The binding site on this bacterial HNH nuclease domain-containing protein poses a problem of mixed chemistry. Its helices expose leucine, isoleucine and tyrosine side chains, bordered by charged and polar groups. A binder has to cover the hydrophobic patch while leaving those groups either a partner or access to water.

Target sequence: MAHQVNRTLLNEPFDQLIVLYVWSKATIIPKHDQNEIRKDRCGAWIKFADYGNVNSEYGWEIDHEKPVAKGGTDDLKNLQPLHWRNNRGKGDNWPDWTCSYKSSK

Starting binder, a nanobody of 119 residues: QVQLVESGGGLVQAGGSLRLSCTASGRTSSIILMAWFRQAPGKEREFLATVEWDDGITYYMDSVKGRFTISRDKGKNTVYLQMDSLKPEDTAVYYCTASPTGSSGKRYWGQGTQVTVSS

Residues are numbered sequentially along each chain, not by an antibody scheme. All structures, and the effect of every substitution, are computed predictions rather than measurements.

In the starting model, the binder's Ile32, Leu33 and Ala35 in CDR1, with Glu52 and Ile57 in CDR2, cover the target's Leu17, Ile18, Tyr21 and Leu76. Around this patch, binder Asp55 forms a salt bridge with target Lys77, and binder Arg107 in CDR3 forms another with target Asp15. This design is the first running best, and substitutions are carried forward only when a mutant improves on the running best.

## Mutant 1: positions 50, 59 and 103

The mutant combining Thr50 to Ser, Tyr59 to Arg and Ser103 to Ala is predicted to be a weaker binder than the starting design. In CDR2, Tyr59 originally rests against target Ser24 and hydrogen-bonds to target Asn35, while Thr50, like Ser103 in CDR3, only grazes the target. The mutant cannot be placed reliably, so its contacts are unknown. Losing the tyrosine is a plausible cause, but the three changes are not separated.

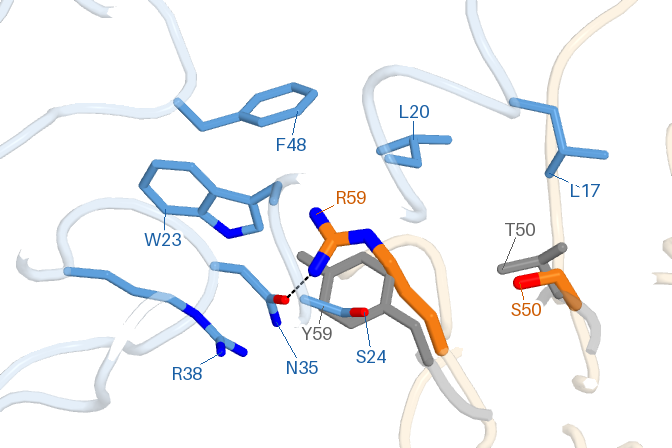
Tyr59 to Arg and Thr50 to Ser, with old side chains in gray, new ones in orange, and target residues including Leu17, Ser24 and Asn35 in blue. In every panel, a dashed line is a polar contact in that particular model; only those that persist from model to model count as bonds in the text.

## Mutant 2: positions 32, 52 and 103

Computed against the running best, Ile32 to Ala, Glu52 to Asp and Ser103 to Tyr are together strongly negative for binding. Beforehand, Ile32 lies against target Ile18 and Leu76, and Glu52 against target Tyr21 and Leu76. Shortening both may uncover the hydrophobic patch, and the tyrosine adds bulk to CDR3, but no dependable model emerges to show what happens.

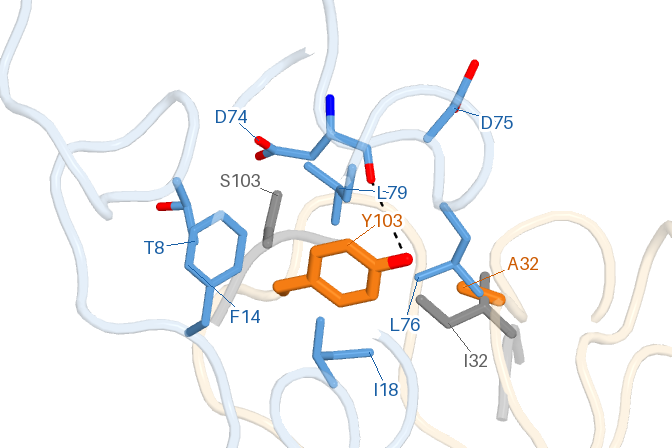
Ser103 to Tyr and Ile32 to Ala, with target residues including Thr8, Ile18, Asp74 and Leu76.

## Mutant 3: position 103

With Ser103 to Met, the binder's predicted grip on the target tightens. The serine only brushes target Thr8, Leu10 and Asp74, and the methionine finds no consistent partner, so direct contact does not explain the gain. Elsewhere, binder Phe37 now meets target Gln16 and Leu17, and binder Thr97 also reaches Leu17, while binder Arg107 loses its packing against target Asp15 but keeps the salt bridge. The benefit may come indirectly, from a closer fit around Leu17. This mutant becomes the running best, and Met103 is carried forward.

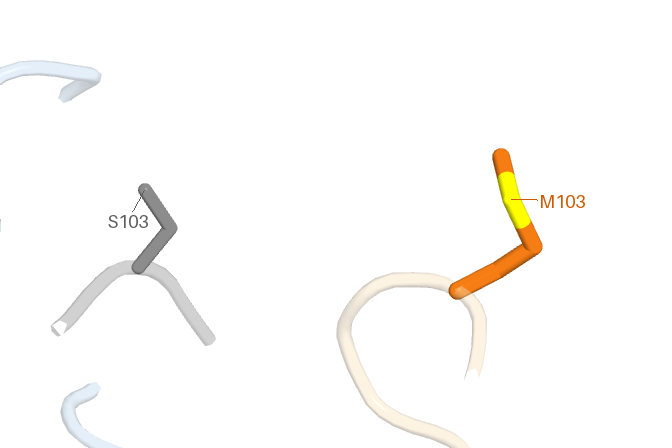
Ser103 to Met, with the old binder laid onto the new pose and no target residue close enough to draw.

## Mutant 4: positions 33, 35 and 97

The binder bearing Leu33 to Arg, Ala35 to Val and Thr97 to Ile is predicted to stick far worse than the running best. All three original residues touch target Leu17, and Leu33 also reaches target Ile18, Tyr21 and Leu76. The mutant's position is uncertain. Burying a charge among these side chains would probably be costly, and the two larger branched residues may crowd Leu17.

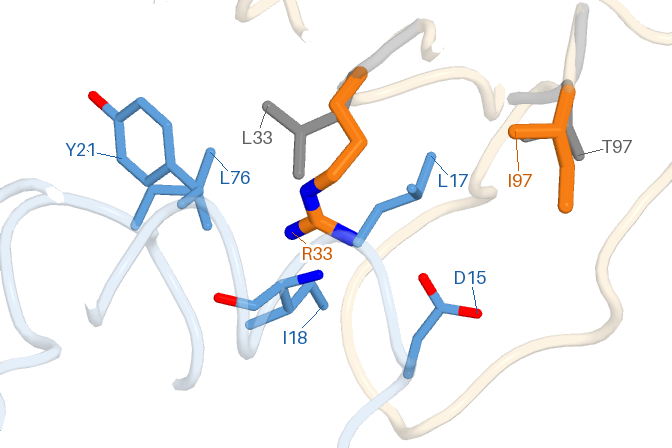
Leu33 to Arg and Thr97 to Ile, laid onto the earlier pose beside target Asp15, Leu17, Ile18, Tyr21 and Leu76.

## Mutant 5: position 104

With Ser104 to Gly in place, modelled binding is weaker than for the running best. This CDR3 serine hydrogen-bonds to target Glu12, whereas glycine, lacking the hydroxyl, hardly reaches it. Other contacts change too: binder Glu52 gains target Leu76, but binder Asp62 loses a backbone hydrogen bond to target Asn35. The missing bonds or a more flexible loop could account for the decline.

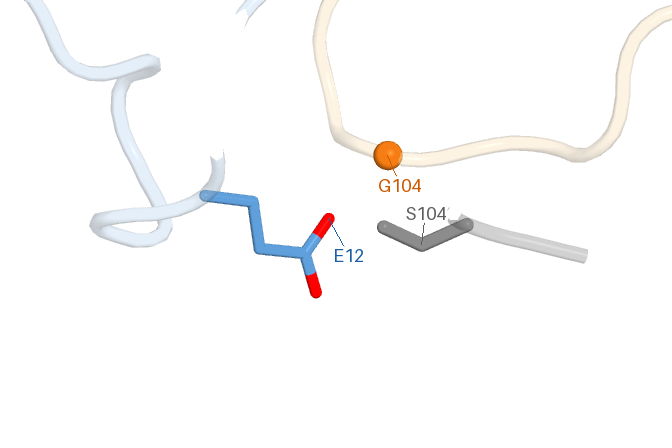
Ser104 to Gly beside target Glu12.

## Mutant 6: positions 33, 59 and 97

Should the binder carry Leu33 to Met, Tyr59 to His and Thr97 to Ile, its affinity is expected to fall sharply. In the running best, Leu33 and Thr97 lie against target Leu17, and Tyr59 hydrogen-bonds to target Trp23 and Asn35. No trustworthy complex is obtained for the mutant. Methionine stays hydrophobic but changes shape, and histidine has less reach than tyrosine. Ile97 is also suspect, since mutant 4 shares it.

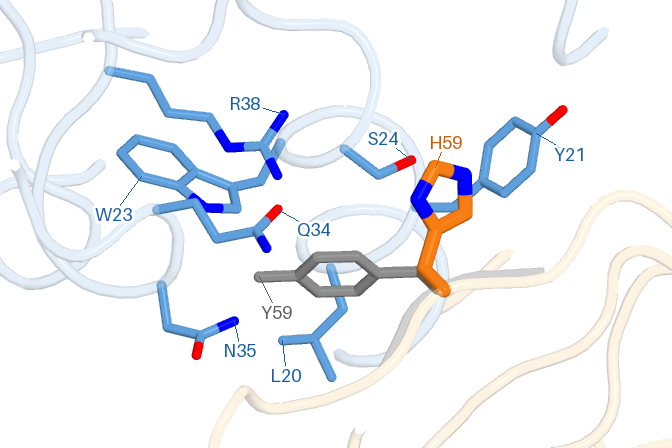
Tyr59 to His, laid onto the earlier pose among target residues including Trp23, Ser24 and Asn35.

## Mutant 7: position 105

As a variant of the running best, Gly105 to Gln is a weaker predicted binder. The CDR3 glycine makes no lasting contact, and glutamine adds a hydrogen bond to target Glu12, while binder Phe37 parts from target Gln16. The contacts do not clearly explain the result. An exposed hydrogen bond often gains little over bonds to water, and the loop may need backbone angles that suit glycine.

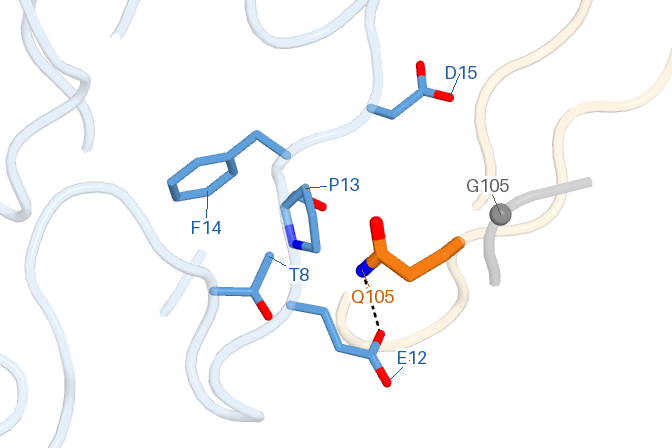
Gly105 to Gln, with the old binder laid onto the new pose, near target residues including Glu12 and Asp15.

## Mutant 8: position 52

For Glu52 to Asp alone, the computed outcome is strongly negative for binding. Glutamate lies against target Tyr21, and with aspartate the binder has no well-defined placement. Because the charge is preserved and only a methylene group is removed, reach or geometry is the likely issue. This substitution could also explain much of the loss in mutant 2.

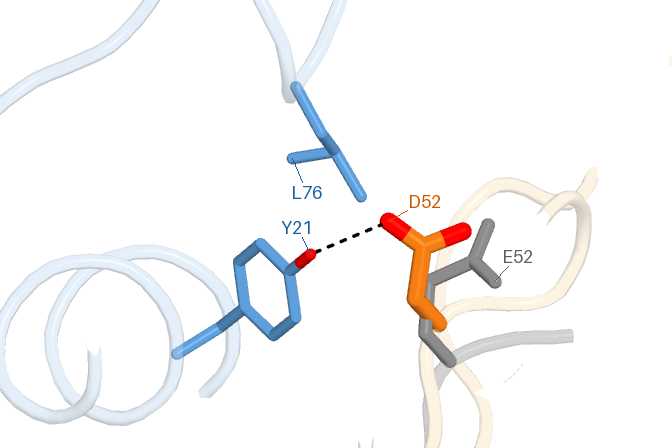
Glu52 to Asp beside target Tyr21 and Leu76.

## Mutant 9: positions 33, 52 and 97

With Leu33 to Arg, Glu52 to Met and Thr97 to Val, the modelled grip loosens greatly. Leu33 and Glu52 normally share target Tyr21, and Leu33 and Thr97 share target Leu17, but the new contacts cannot be established. As in mutant 4, a charge at position 33 probably suits the hydrophobic patch poorly, although either accompanying substitution could contribute.

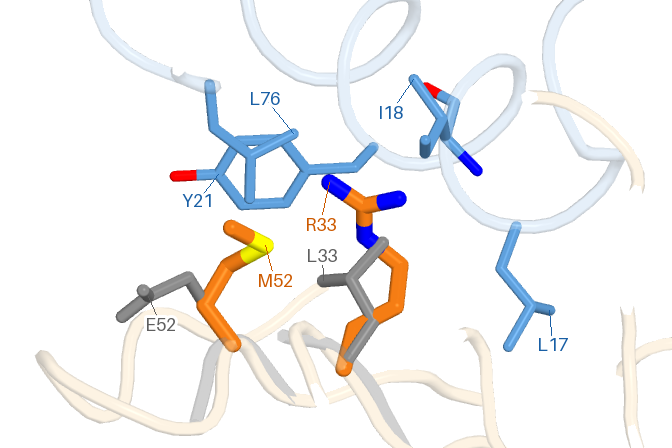
Leu33 to Arg and Glu52 to Met, laid onto the earlier pose beside target Leu17, Ile18, Tyr21 and Leu76.

## Mutant 10: positions 33, 52 and 98

The binder bearing Leu33 to Asn, Glu52 to Ile and Ala98 to Val is expected to stick much worse than the running best. Both Leu33 and Glu52 sit on the hydrophobic patch, whereas Ala98 in CDR3 only skims target Leu17. Again the mutant has no reliable placement. Asparagine is close to leucine in size, but its amide needs hydrogen-bond partners that this patch is unlikely to supply. A hydrophobic residue at position 52 does not rescue the combination.

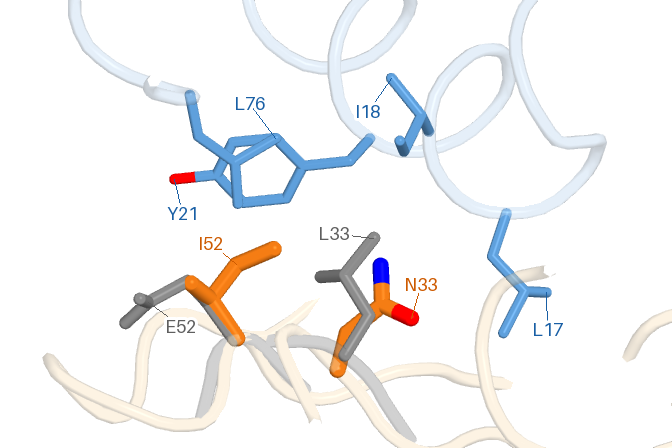
Leu33 to Asn and Glu52 to Ile, laid onto the earlier pose beside target Leu17, Ile18, Tyr21 and Leu76.

## Mutant 11: position 107

With Arg107 to His in place, predicted binding is far weaker than for the running best. Arginine does two jobs, pairing with the charge of target Asp15 and lying along target Leu17. Histidine is shorter and mostly uncharged at neutral pH, so it probably does neither well, though the mutant's model is too uncertain to confirm this.

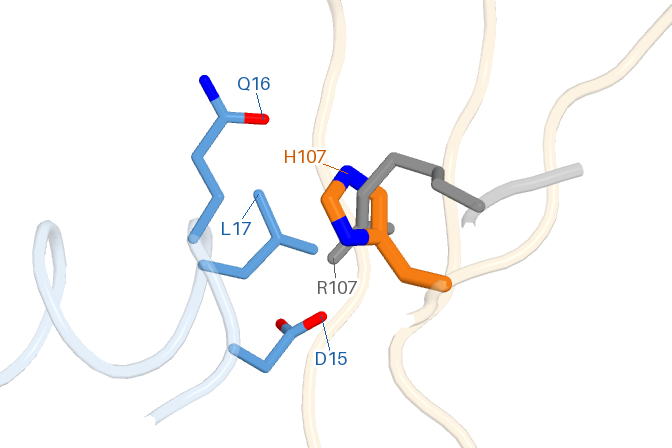
Arg107 to His, laid onto the earlier pose beside target Asp15, Gln16 and Leu17.

## Mutant 12: position 106

Should the binder carry Lys106 to Arg, its affinity is predicted to fall. Neither side chain at this CDR3 position holds a contact with the target, and both are positive. Binder Phe37 loses touch with target Gln16, but that is too little to establish a cause.

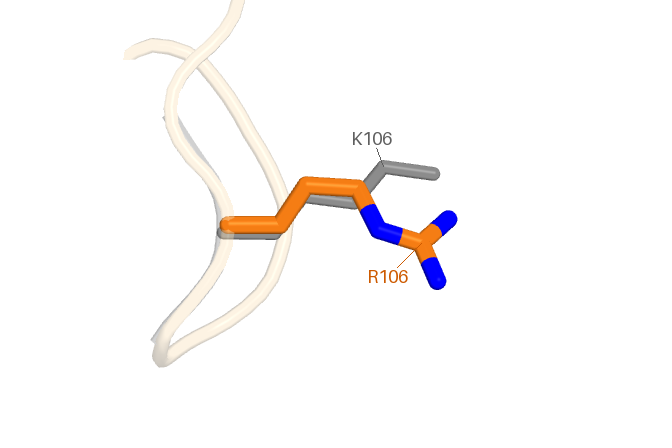
Lys106 to Arg, with no target residue near enough to draw.

## Mutant 13: position 59

The Tyr59 to Met mutant is modelled as a weaker binder than the running best. Tyrosine sits against target Trp23 and Ser24 and hydrogen-bonds to target Trp23 and Asn35. Methionine keeps only the Ser24 contact, and the backbone bond between binder Asp62 and target Asn35 also disappears. This partly polar surface appears to favor a rigid ring tipped with a hydroxyl.

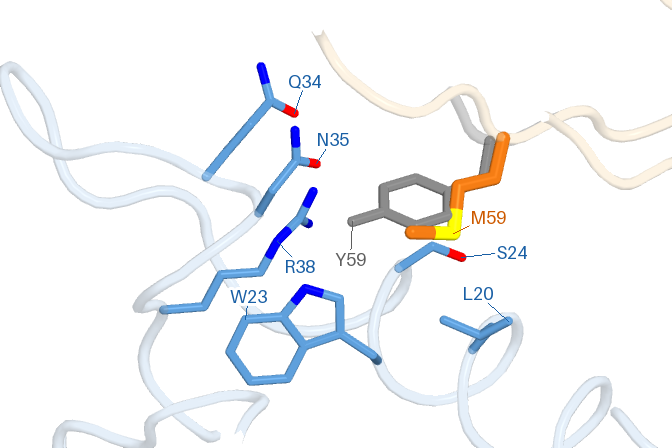
Tyr59 to Met among target residues including Trp23, Ser24 and Asn35.

## Mutant 14: positions 32, 59 and 104

Computed against the running best, the combination of Ile32 to Leu, Tyr59 to Met and Ser104 to Asp is negative for binding. Leu32 keeps target Leu76 but gives up Ile18. Met59 touches target Leu20 and Ser24 without the tyrosine's hydrogen bonds. Asp104 loses the serine's bond to target Glu12, perhaps because the two acids repel. Met59 is already unfavorable alone, so the cost of the other two is unclear.

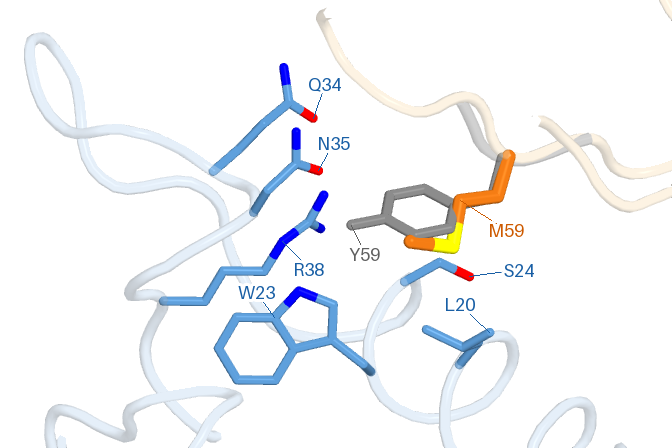
Tyr59 to Met in the triple mutant, with target residues including Leu20, Trp23, Ser24 and Asn35.

## Mutant 15: position 59

With Tyr59 to Arg alone, the predicted grip loosens. Arginine lies along target Tyr21, Ser24 and Lys25, without the hydrogen bonds to target Trp23 and Asn35. The binder shifts: among other changes, its Glu52 gains a hydrogen bond to target Tyr21, but its Ile57 leaves that ring and its Ile32 leaves target Leu76. As with methionine, a flexible chain seems a poor replacement for tyrosine, which may also account for mutant 1.

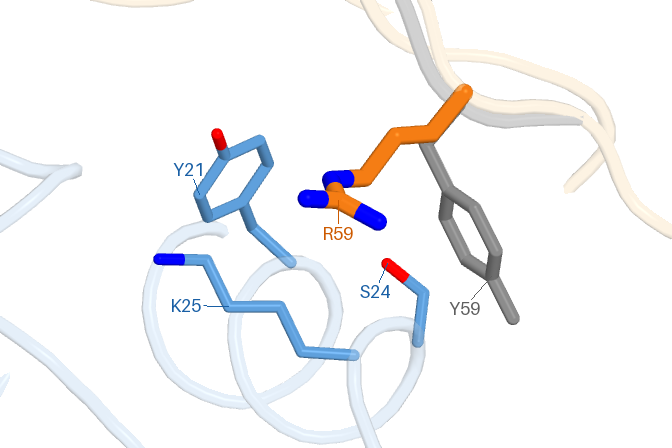
Tyr59 to Arg, with the old binder laid onto the new pose, beside target Tyr21, Ser24 and Lys25.

## Mutant 16: position 57

The binder bearing Ile57 to Phe is computed to stick far worse than the running best. This CDR2 isoleucine rests on target Tyr21. Two aromatic rings can pack well when there is room to align them, but here no convincing complex emerges. Phenylalanine may be too large, or the wrong shape, for the space.

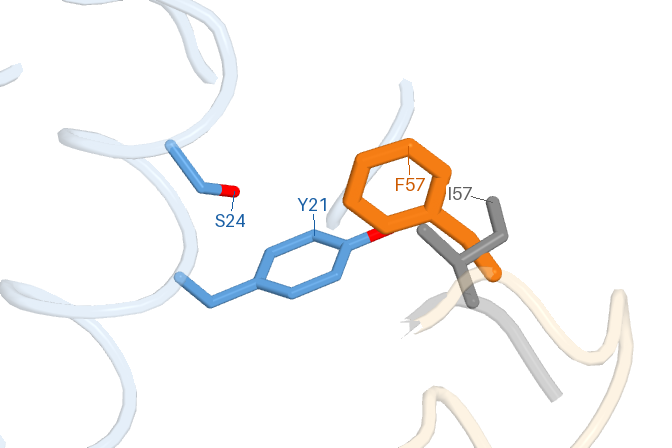
Ile57 to Phe beside target Tyr21 and Ser24.

## Mutant 17: positions 55, 99 and 104

With Asp55 to Glu, Ser99 to Ala and Ser104 to Gly in place, predicted binding is stronger than for the running best. Glu55 in CDR2 preserves the salt bridge to target Lys77. Ala99 in CDR3 gives up a hydrogen bond to target Asp15 but stays against Leu17. Gly104 loses the bond to target Glu12, only grazing it and Leu10. Binder Tyr59 gains target Leu20, while binder Phe37 loses target Gln16, a contact that therefore looks dispensable.

Glutamate's extra length may ease the salt bridge, and alanine may suit a leucine neighbor better than serine does. Since Gly104 alone is unfavorable, the gain presumably comes from one or both of the others, or from the combination. All three are carried forward in the new running best.

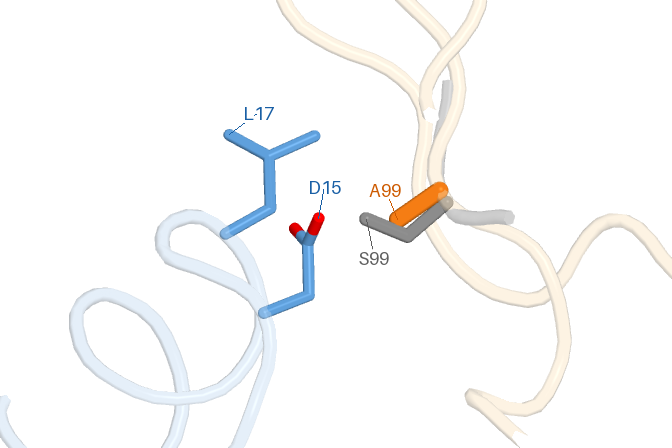
Ser99 to Ala beside target Asp15 and Leu17.

## Mutant 18: position 57

Should the new running best carry Ile57 to Thr, its affinity is expected to fall steeply. Threonine still touches target Tyr21, but binder Tyr59 loses target Leu20, and binder Tyr60 loses a backbone hydrogen bond to target Asn35. Threonine is branched like isoleucine, yet smaller and more polar. Taken with the phenylalanine result, this suggests that both size and hydrophobicity matter here.

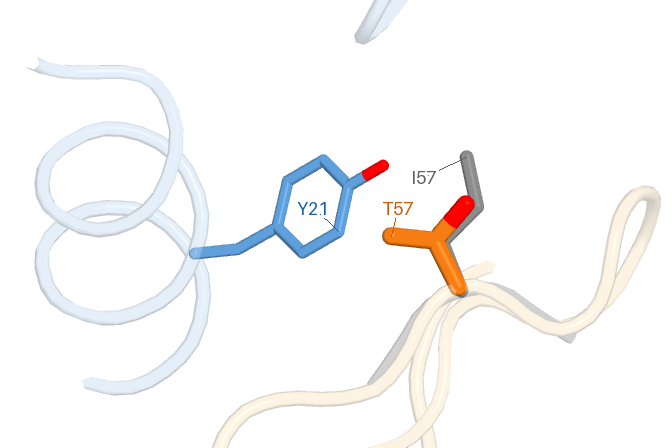
Ile57 to Thr beside target Tyr21.

## What the target asks of a binder

The best design overall is mutant 17, which differs from the start by Asp55 to Glu, Ser99 to Ala, Ser103 to Met and Ser104 to Gly. It is predicted to bind far better than the starting design, with moderate confidence in the modelled interface.

Final sequence: QVQLVESGGGLVQAGGSLRLSCTASGRTSSIILMAWFRQAPGKEREFLATVEWDEGITYYMDSVKGRFTISRDKGKNTVYLQMDSLKPEDTAVYYCTAAPTGMGGKRYWGQGTQVTVSS

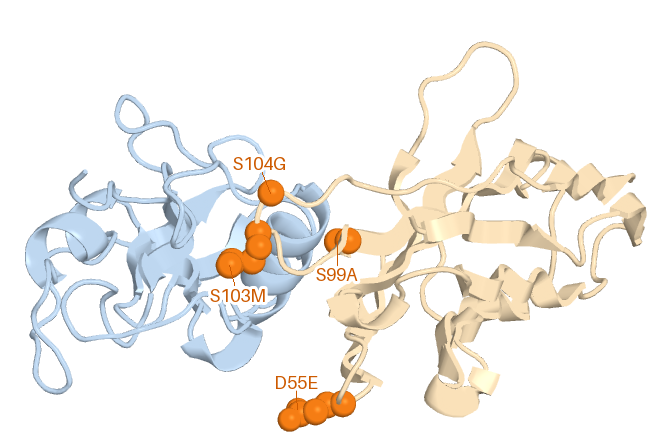
The whole final complex, with the target in pale blue, the binder in pale orange and the side chains that differ from the start as orange spheres.

The predictions favor aliphatic cover for the target's Leu17, Ile18, Tyr21 and Leu76, supplied by the binder's Ile32, Leu33, Ala35, Ile57 and Ala99, with a full-length glutamate at position 52 alongside. Around that patch they favor binder Tyr59 for hydrogen bonds to target Trp23 and Asn35, and binder Arg107 opposite target Asp15, while an acid at position 55 pairs with target Lys77. Binder Met103, which touches target Leu10 in the final model, is the only substitution that improves the prediction when tested alone.

They disfavor shortening the binder's Glu52, making position 57 aromatic or polar, and giving up Tyr59 or Arg107. Charged or polar residues at position 33 also look unfavorable, though that evidence comes only from combined substitutions. Even the binder's Gly105 and Lys106, without lasting contacts of their own, are preferred to the replacements tried. At this site, the predictions reward preserving the fit more reliably than adding a hydrogen bond at the edge.